# Designing a nanobody against parvalbumin alpha

The target is parvalbumin alpha, a small calcium-binding protein of jawed vertebrates.

Target sequence: AKDLLKADDIKKALDAVKAEGSFNHKKFFALVGLKAMSANDVKKVFKAIDADASGFIEEEELKFVLKSFAADGRDLTDAETKAFLKAADKDGDGKIGIDEFETLVHEA

The site includes the target's N-terminal segment (K2 to K11), a helical face around A48, an acidic cluster (E58, E60, E61), and a helix and loop running from F64 to D72. The binder is a nanobody, with loops CDR1, CDR2 and CDR3 carried on a framework.

Starting binder sequence: EVQLVESGGGVVQPGGSLRLSCAASGFTLDNYNMYWYRQAAGIERELIASITFDILIRYVDSVKGRFTISRDNSENTMYLQMNSLRAEDTGLYYCTALRMVRRGGRAGVETYWGQGTLVTVSS

Backbone model:
Amino acid sequence: AKDLLKADDIKKALDAVKAEGSFNHKKFFALVGLKAMSANDVKKVFKAIDADASGFIEEEELKFVLKSFAADGRDLTDAETKAFLKAADKDGDGKIGIDEFETLVHEA
Amino acid sequence: EVQLVESGGGVVQPGGSLRLSCAASGFTLDNYNMYWYRQAAGIERELIASITFDILIRYVDSVKGRFTISRDNSENTMYLQMNSLRAEDTGLYYCTALRMVRRGGRAGVETYWGQGTLVTVSS
């Protein structure tokens, strides 16, 4: 089935994490409907976040993750960004690979 | 040099239709997430429709089934077809293009906003 997500789900997800310091990636992925997307579609999201096509998402890029879903999304705080990276970065190299991202999105 | 320009706004009766256009110059839309926002008087700008990640088309519930977003990369233009218009659809409609970038080793976002096109639905 085609997985067409409503912008209301995005708005709900952004509103739920609107207060600085309130971001939780598991909650956000579920609310925005990313968890329900196919692996291929999640990989397209990864590629959009990976600005220099390095094959990895780095801490600086994670700061803007909410903007990838809605242009008026807020920046994550440094603490939120570090917590997100820590949850995703299984091998501790300070980066998120495409397979790590897909795994993180779907394990919630 | 680089800009988004909306057009197609106007005055229409309830139940009517309008087609908004968002034309890009100086860059190509096919690398960008694209959004339509609207702003009614006294209210913050709200997202109403988007095409993101090349594949995800989304709408707010208040417009779903009435509005259709589309993109024609050969004309470098995004559209919003608005049917069954209601008084609450009145507002300034903006298009936005956004992508993640890295310049000089710094991550950031490259965002363009149009100037807005006014839609008035009045009986």

All structures and outcomes here are computed from models of the interface rather than measured. Numbering is sequential along each chain, without an antibody scheme. Each mutant is made from the running best and compared with it, and residues belong to the binder unless assigned to the target.

## The loops around target residues 64 to 72

Q: In CDR2, R58 lies against target L5, K6 and I10. What does R58Y do?

A: Predicted affinity increases, and this mutant becomes the running best. Y58 contacts target L5, A7 and I10 and hydrogen-bonds to the backbone of target F69. Elsewhere, K64 gains a salt bridge to target D3, while N33 loses its hydrogen bond to target S68. A neutral ring probably suits this largely nonpolar patch better than a positive charge beside a lysine.

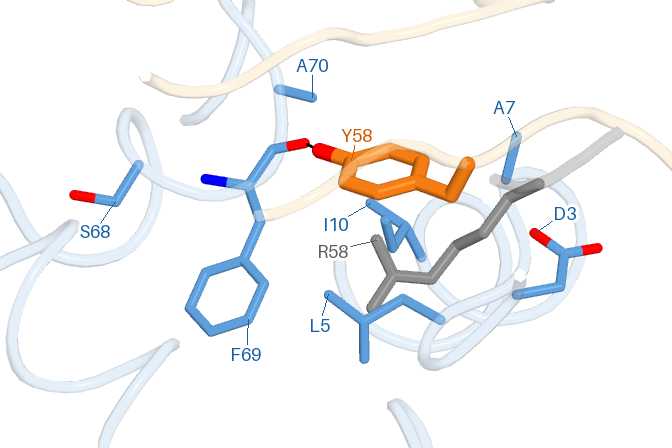
R58Y near target L5, A7, I10 and F69, with the old side chain gray, the new one orange and target residues blue. Only one of the repeated predictions is pictured each time, with dashes for its possible hydrogen bonds; the text counts only contacts that most of the models share.

Q: L98 in CDR3 rests on target K67 and A71. How does L98Q fare?

A: It underperforms in silico and is dropped. The model cannot place this mutant reliably, so its contacts are unknown. A polar amide may be a poor substitute for leucine against alanine and the hydrocarbon stem of lysine.

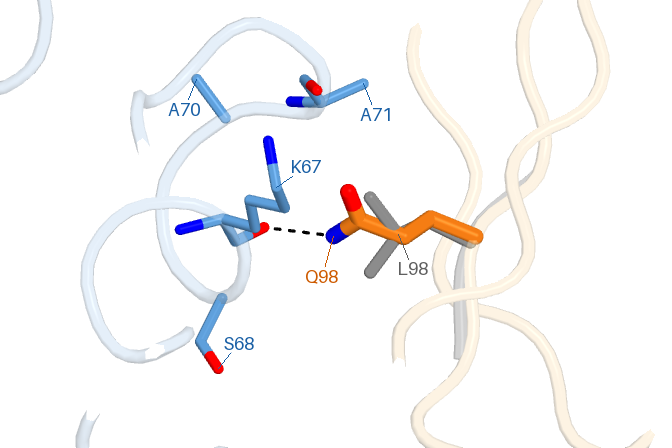
L98Q beside target K67 and A71.

Q: F53 in CDR2 touches target A48, and M100 in CDR3 meets target A51, E61 and F64. What follows from F53M+M100F?

A: The pair is predicted to boost binding, and both mutations are carried forward. M53 has no stable target contact, while F100 lies against target A51, F64, K67 and S68. Y35 loses its hydrogen bond to target S68. Aromatic packing at position 100 plausibly drives the gain, though this mutant cannot separate the two mutations.

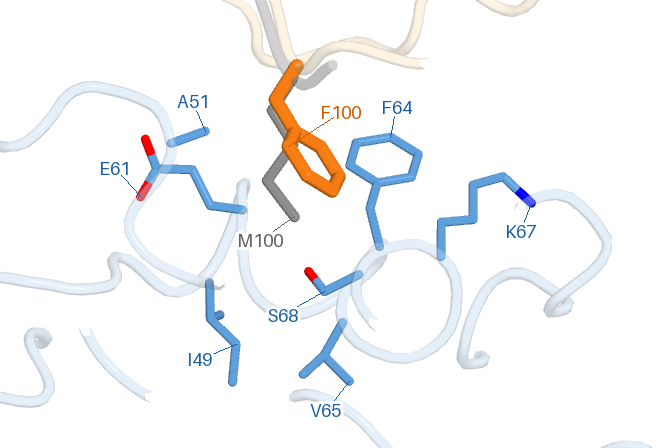
M100F among target A51, F64, K67 and S68.

Q: Y35 in CDR1 covers target A70 and A71 and hydrogen-bonds to the backbone of target K67. T52 in CDR2 grazes target A48 and S68. What about Y35M+T52I?

A: The modelled interaction gets stronger, and both mutations join the running best. M35 keeps the alanine contacts without the hydrogen bond, while I52 and the nearby I55 settle onto target A48. Better nonpolar coverage of that alanine may be the reason, but neither mutation is tested alone.

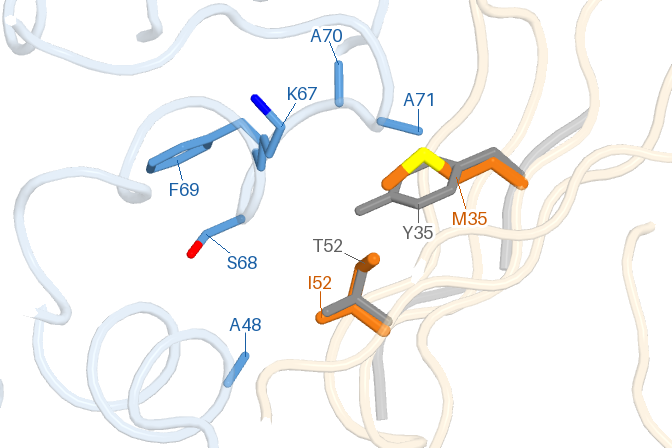
Y35M+T52I with target A48, K67, A70 and A71.

## CDR2 and CDR3 across the two helical faces and N-terminal segment

Q: L56 in CDR2 sits among target L4, V45 and A48, and F100 against target A51, F64, K67 and S68. What does L56M+F100I do?

A: Predicted affinity decreases sharply, so the running best stands. M56 retains only target V45, I100 trades target K67 and S68 for E61, and Y58 loses its hydrogen bond. Both replacements are hydrophobic, which suggests that shape matters too.

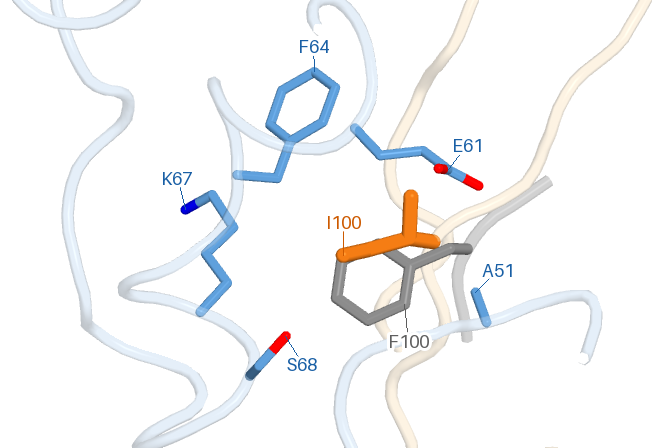
F100I with target A51, E61, F64, K67 and S68.

Q: I57 brushes target K2 and D3, while Y58 contacts target L5, A7 and I10 and bonds to the target's F69 backbone. How does I57W+Y58F compare?

A: It underperforms badly in silico and is discarded. W57 gains packing and a backbone hydrogen bond with target K2. F58 keeps the ring contacts but lacks the hydroxyl that bonds to target F69. That loss is a likely cost, although the bulky tryptophan may contribute.

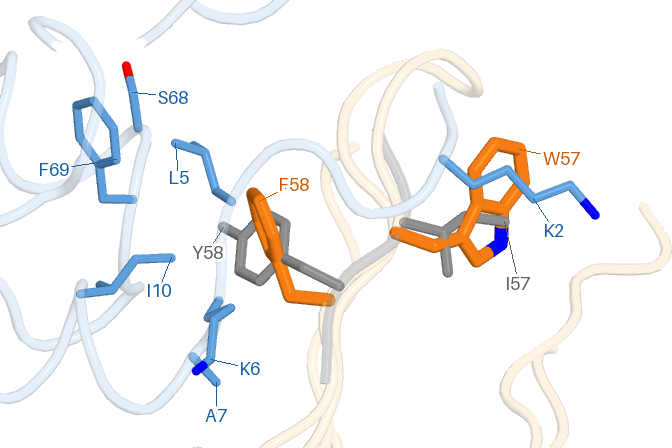
I57W+Y58F near target K2, L5, A7, I10 and F69.

Q: The backbone of Y59 hydrogen-bonds to that of target A7, and F100 spans target A51, F64, K67 and S68. What happens with Y59R+F100M?

A: The modelled interaction gets much weaker, and neither mutation is kept. R59 forms a salt bridge with target D3 but loses the backbone bond, and M100 reaches only target A51 and F64. The new charge pair apparently cannot repay the combined losses.

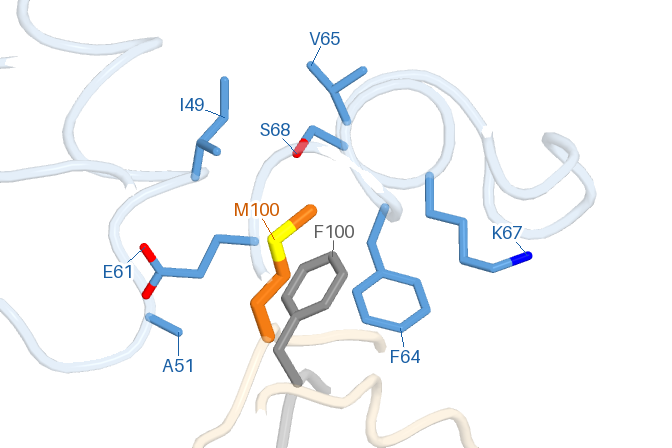
F100M beside target A51, F64, K67 and S68.

## The far side of CDR3, with CDR1 and CDR2

Q: M35 covers target A70 and A71, and G108 in CDR3 skims target F64. What is the effect of M35Y+G108V?

A: It is predicted to diminish binding greatly and is set aside. Y35 regains its bond to the target's K67 backbone, V108 still makes little contact, and I52 leaves target A48. Valine may restrict a loop that needs glycine's flexibility, but the returning tyrosine could also be responsible.

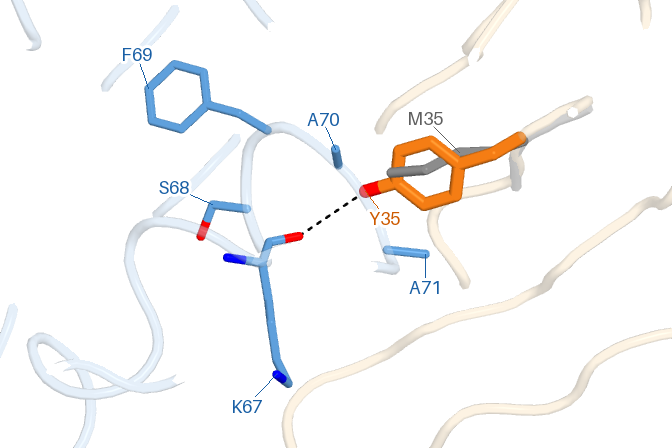
M35Y next to target K67, A70 and A71.

Q: A107 touches target E60 and E61, and its backbone hydrogen-bonds to the former. What does A107L change?

A: Predicted affinity is about the same, so the running best keeps alanine. L107 preserves those contacts and adds target F64, but R102 loses its salt bridges to target E58 and E61. The gain and losses may cancel.

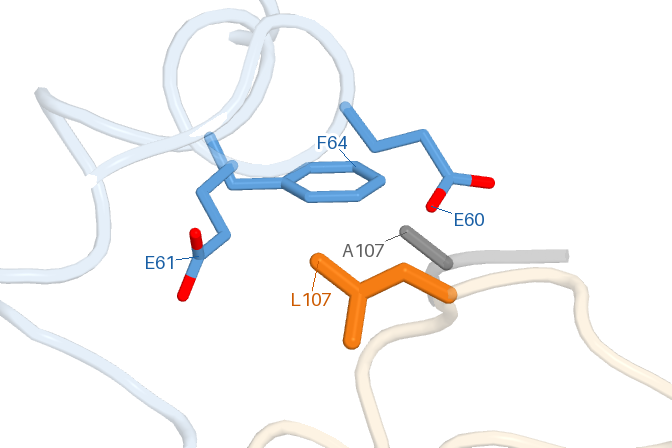
A107L with target E60, E61 and F64.

Q: Y59 pairs backbones with target A7, and G108 lies at the edge of target F64. How does Y59D+G108V fare?

A: Predicted affinity decreases steeply, and the pair is dropped. The binder shifts on the target: D59 only grazes target A7, V108 has no lasting contact, and I52 and I55 leave target A48. Contacts gained elsewhere apparently do not compensate, and either mutation could cause the shift.

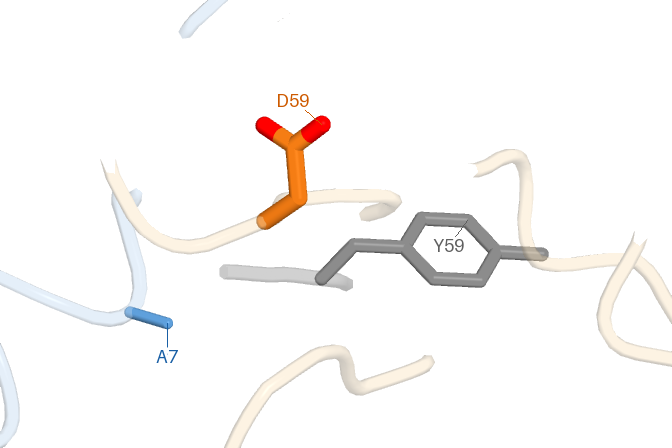
Y59D beside target A7.

## Hydrophobic side chains of CDR2 and CDR3

Q: L56 contacts target L4, V45 and A48, and F100 contacts target A51, F64, K67 and S68. What comes of L56M+F100W?

A: This mutant heavily underperforms in silico and is not retained. M56 moves to target L5, W100 lies against target E61, F64 and V65, and Y58 loses its hydrogen bond. The larger ring may not fit where phenylalanine sits, although L56M confounds the comparison.

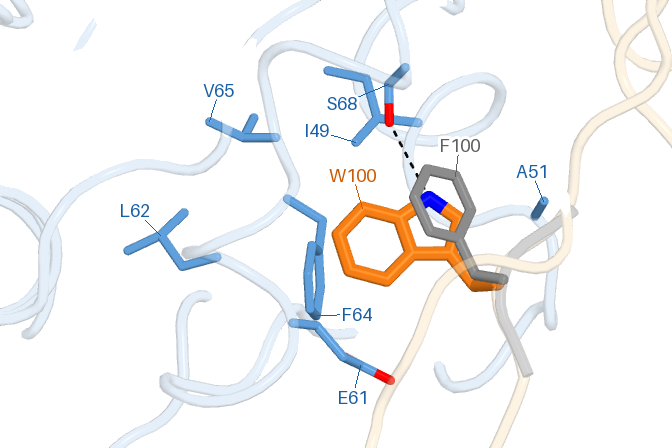
F100W among target A51, E61, F64 and V65.

Q: I55 leans on target K47 and A48. What does I55Y do?

A: The modelled interaction gets weaker, so isoleucine stays. Y55 makes only glancing contact with target K2 and K44, and L56 loses target V45. The long ring probably cannot tuck against this helix as isoleucine does.

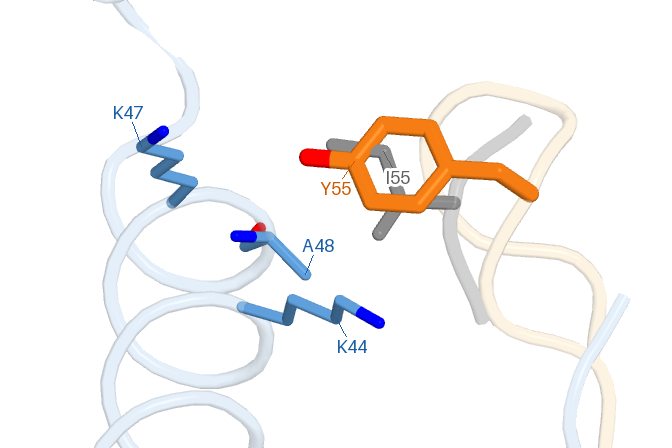
I55Y near target K44, K47 and A48.

Q: M53 just reaches target A48, while L98 rests on target K67 and A71. How does M53Y+L98V compare?

A: It is predicted to diminish binding, leaving the running best unchanged. Y53 remains peripheral, and V98 keeps target A71 but loses K67. Valine's shorter reach is a plausible cause, though the mutation is not isolated.

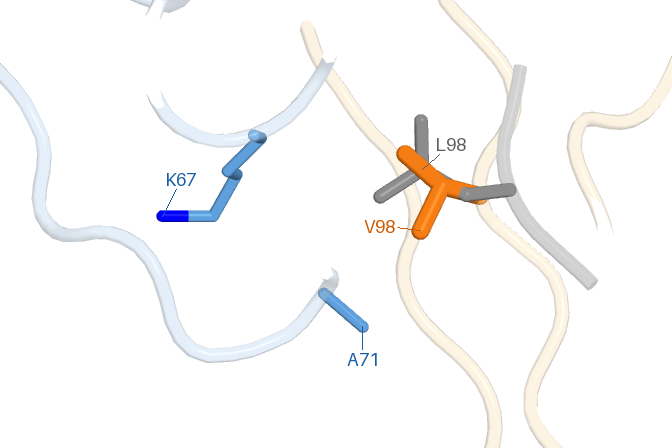
L98V with target K67 and A71.

Q: Y58 engages target L5, A7, I10 and F69, and A107 meets target E60 and E61, with a backbone hydrogen bond to the former. What about Y58K+A107P?

A: Predicted affinity decreases greatly, and both mutations are discarded. No reliable arrangement emerges, so contacts cannot explain the result. Chemically, lysine lacks tyrosine's ring and hydroxyl, and proline has no backbone NH to donate to a glutamate, so either could hurt.

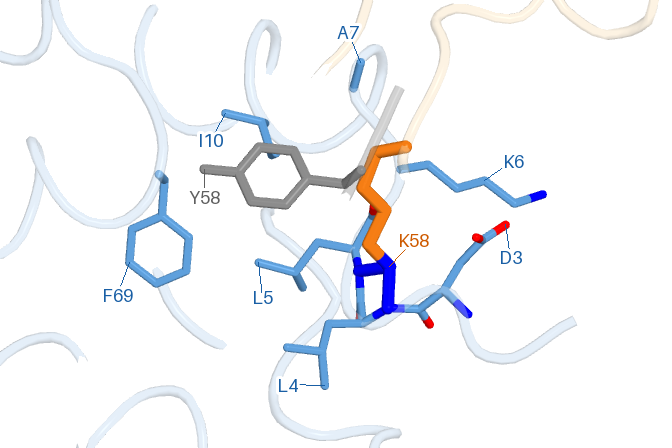
Y58K near target L5, A7, I10 and F69.

Q: I55 contacts target K47 and A48, and L56 contacts target L4, V45 and A48. What follows from I55E+L56Y?

A: The modelled interaction gets far weaker, and the pair is rejected. E55 makes a backbone hydrogen bond with target K2, and Y56 meets target L4 and K44. Positions 52, 55 and 56 all lose target A48, and Y58 loses its hydrogen bond. Added charge and bulk likely disrupt this aliphatic cluster.

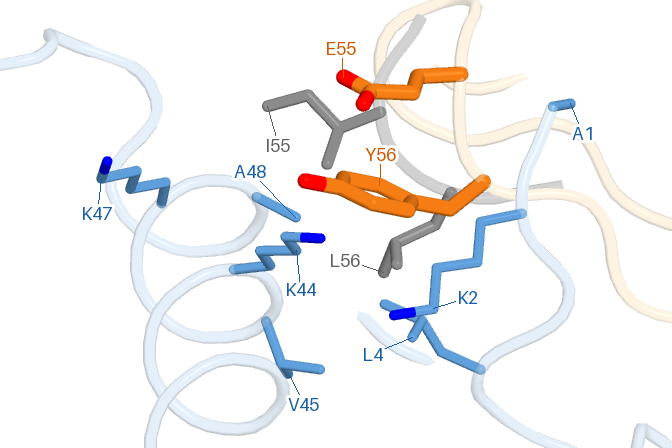
I55E+L56Y with target K2, L4, K44, V45 and A48.

Q: What does L56T do alone, replacing the leucine that bridges target L4, V45 and A48?

A: It is predicted to diminish binding severely, so leucine remains. T56 merely brushes target K2, D3 and L4, and I55 loses target A48. Threonine is probably too short and polar to fill this hydrophobic space.

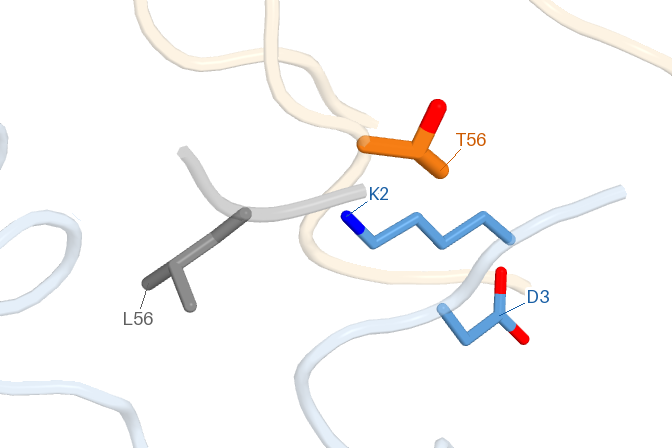
L56T near target K2 and D3, with the old binder laid onto the new pose.

Q: I57 grazes target K2 and D3, and F100 lies on target A51, F64, K67 and S68. How does I57L+F100Y fare?

A: It underperforms by a wide margin in silico and is dropped. L57 stays peripheral. Y100 contacts target I49, A51 and F64 and hydrogen-bonds to target S68 and the target's F64 backbone, yet I52, I55 and L56 all lose target A48. Accommodating the hydroxyl may displace CDR2, or L57 may disturb that loop directly.

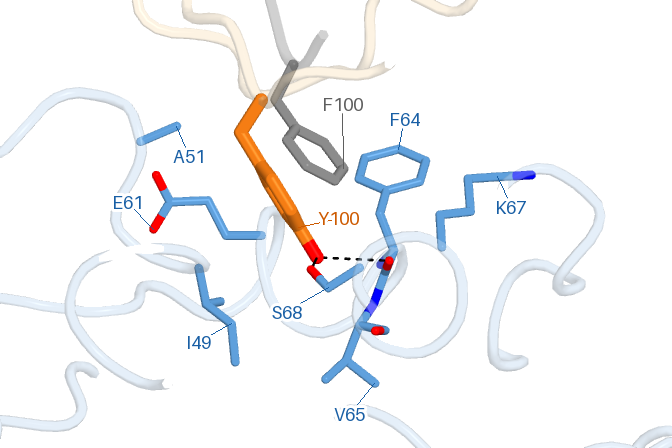
F100Y among target I49, A51, F64 and S68.

Q: What does F100L do alone, replacing the ring that meets target A51, F64, K67 and S68?

A: Predicted affinity decreases, and phenylalanine is kept. L100 holds target A51 and F64 but loses K67 and S68. This single mutation supports the inference that the ring's reach along the helix matters.

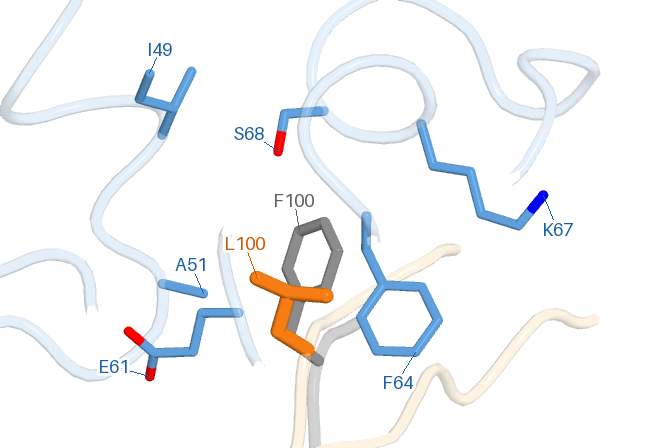
F100L beside target A51, F64, K67 and S68.

## The base of CDR3

Q: T96 touches target A71. What is the effect of T96F?

A: The modelled interaction gets much weaker, so threonine stays. F96 and W113 both contact target A71, but M35 loses it, and framework Y37 loses its hydrogen bonds to target D72. The ring probably crowds its neighbours away from this target loop.

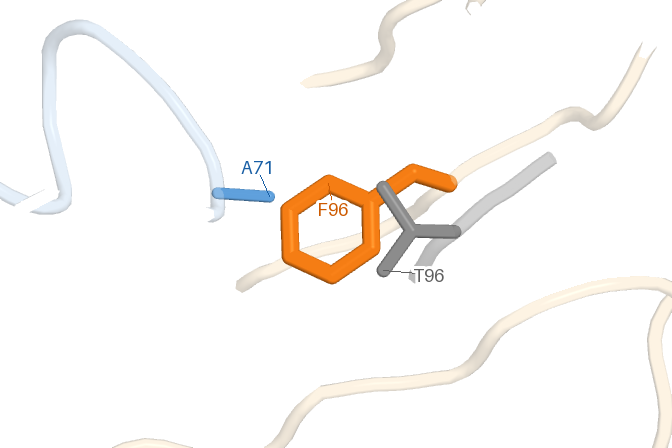
T96F next to target A71.

## The whole interface

The overall best design carries Y35M+T52I+F53M+R58Y+M100F. It far outperforms the start in silico, with moderate confidence in its predicted interface.

Final binder sequence: EVQLVESGGGVVQPGGSLRLSCAASGFTLDNYNMMWYRQAAGIERELIASIIMDILIYYVDSVKGRFTISRDNSENTMYLQMNSLRAEDTGLYYCTALRFVRRGGRAGVETYWGQGTLVTVSS

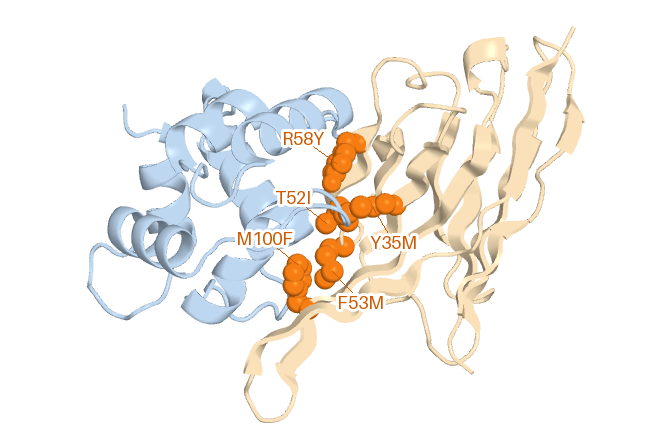
The final complex, with the target pale blue, the binder pale orange and side chains that differ from the start as orange spheres.

In CDR2, the predictions favor aliphatic I52, I55 and L56 around target A48, and tyrosine at 58, whose ring covers the target's N-terminal segment while its hydroxyl reaches target F69. The backbone bond from Y59 to target A7 also appears worth preserving. In CDR3, they favor phenylalanine at 100 against target F64, leucine at 98 across target K67 and A71, and retain R102 facing the acidic cluster. Position 107 accepts alanine or leucine. A compact residue at 96 seems to leave room for M35 and Y37 on target A70 to D72.

The predictions disfavor polar replacements at 56 and 98, aromatic bulk at 55 and 96, and leucine at 100. Other replacements at 100, charges at 59 and valine at 108 also look unfavorable, though only in paired mutations. Extra hydrogen bonds or salt bridges bring no net predicted gain in mutants that also loosen the packing around target A48.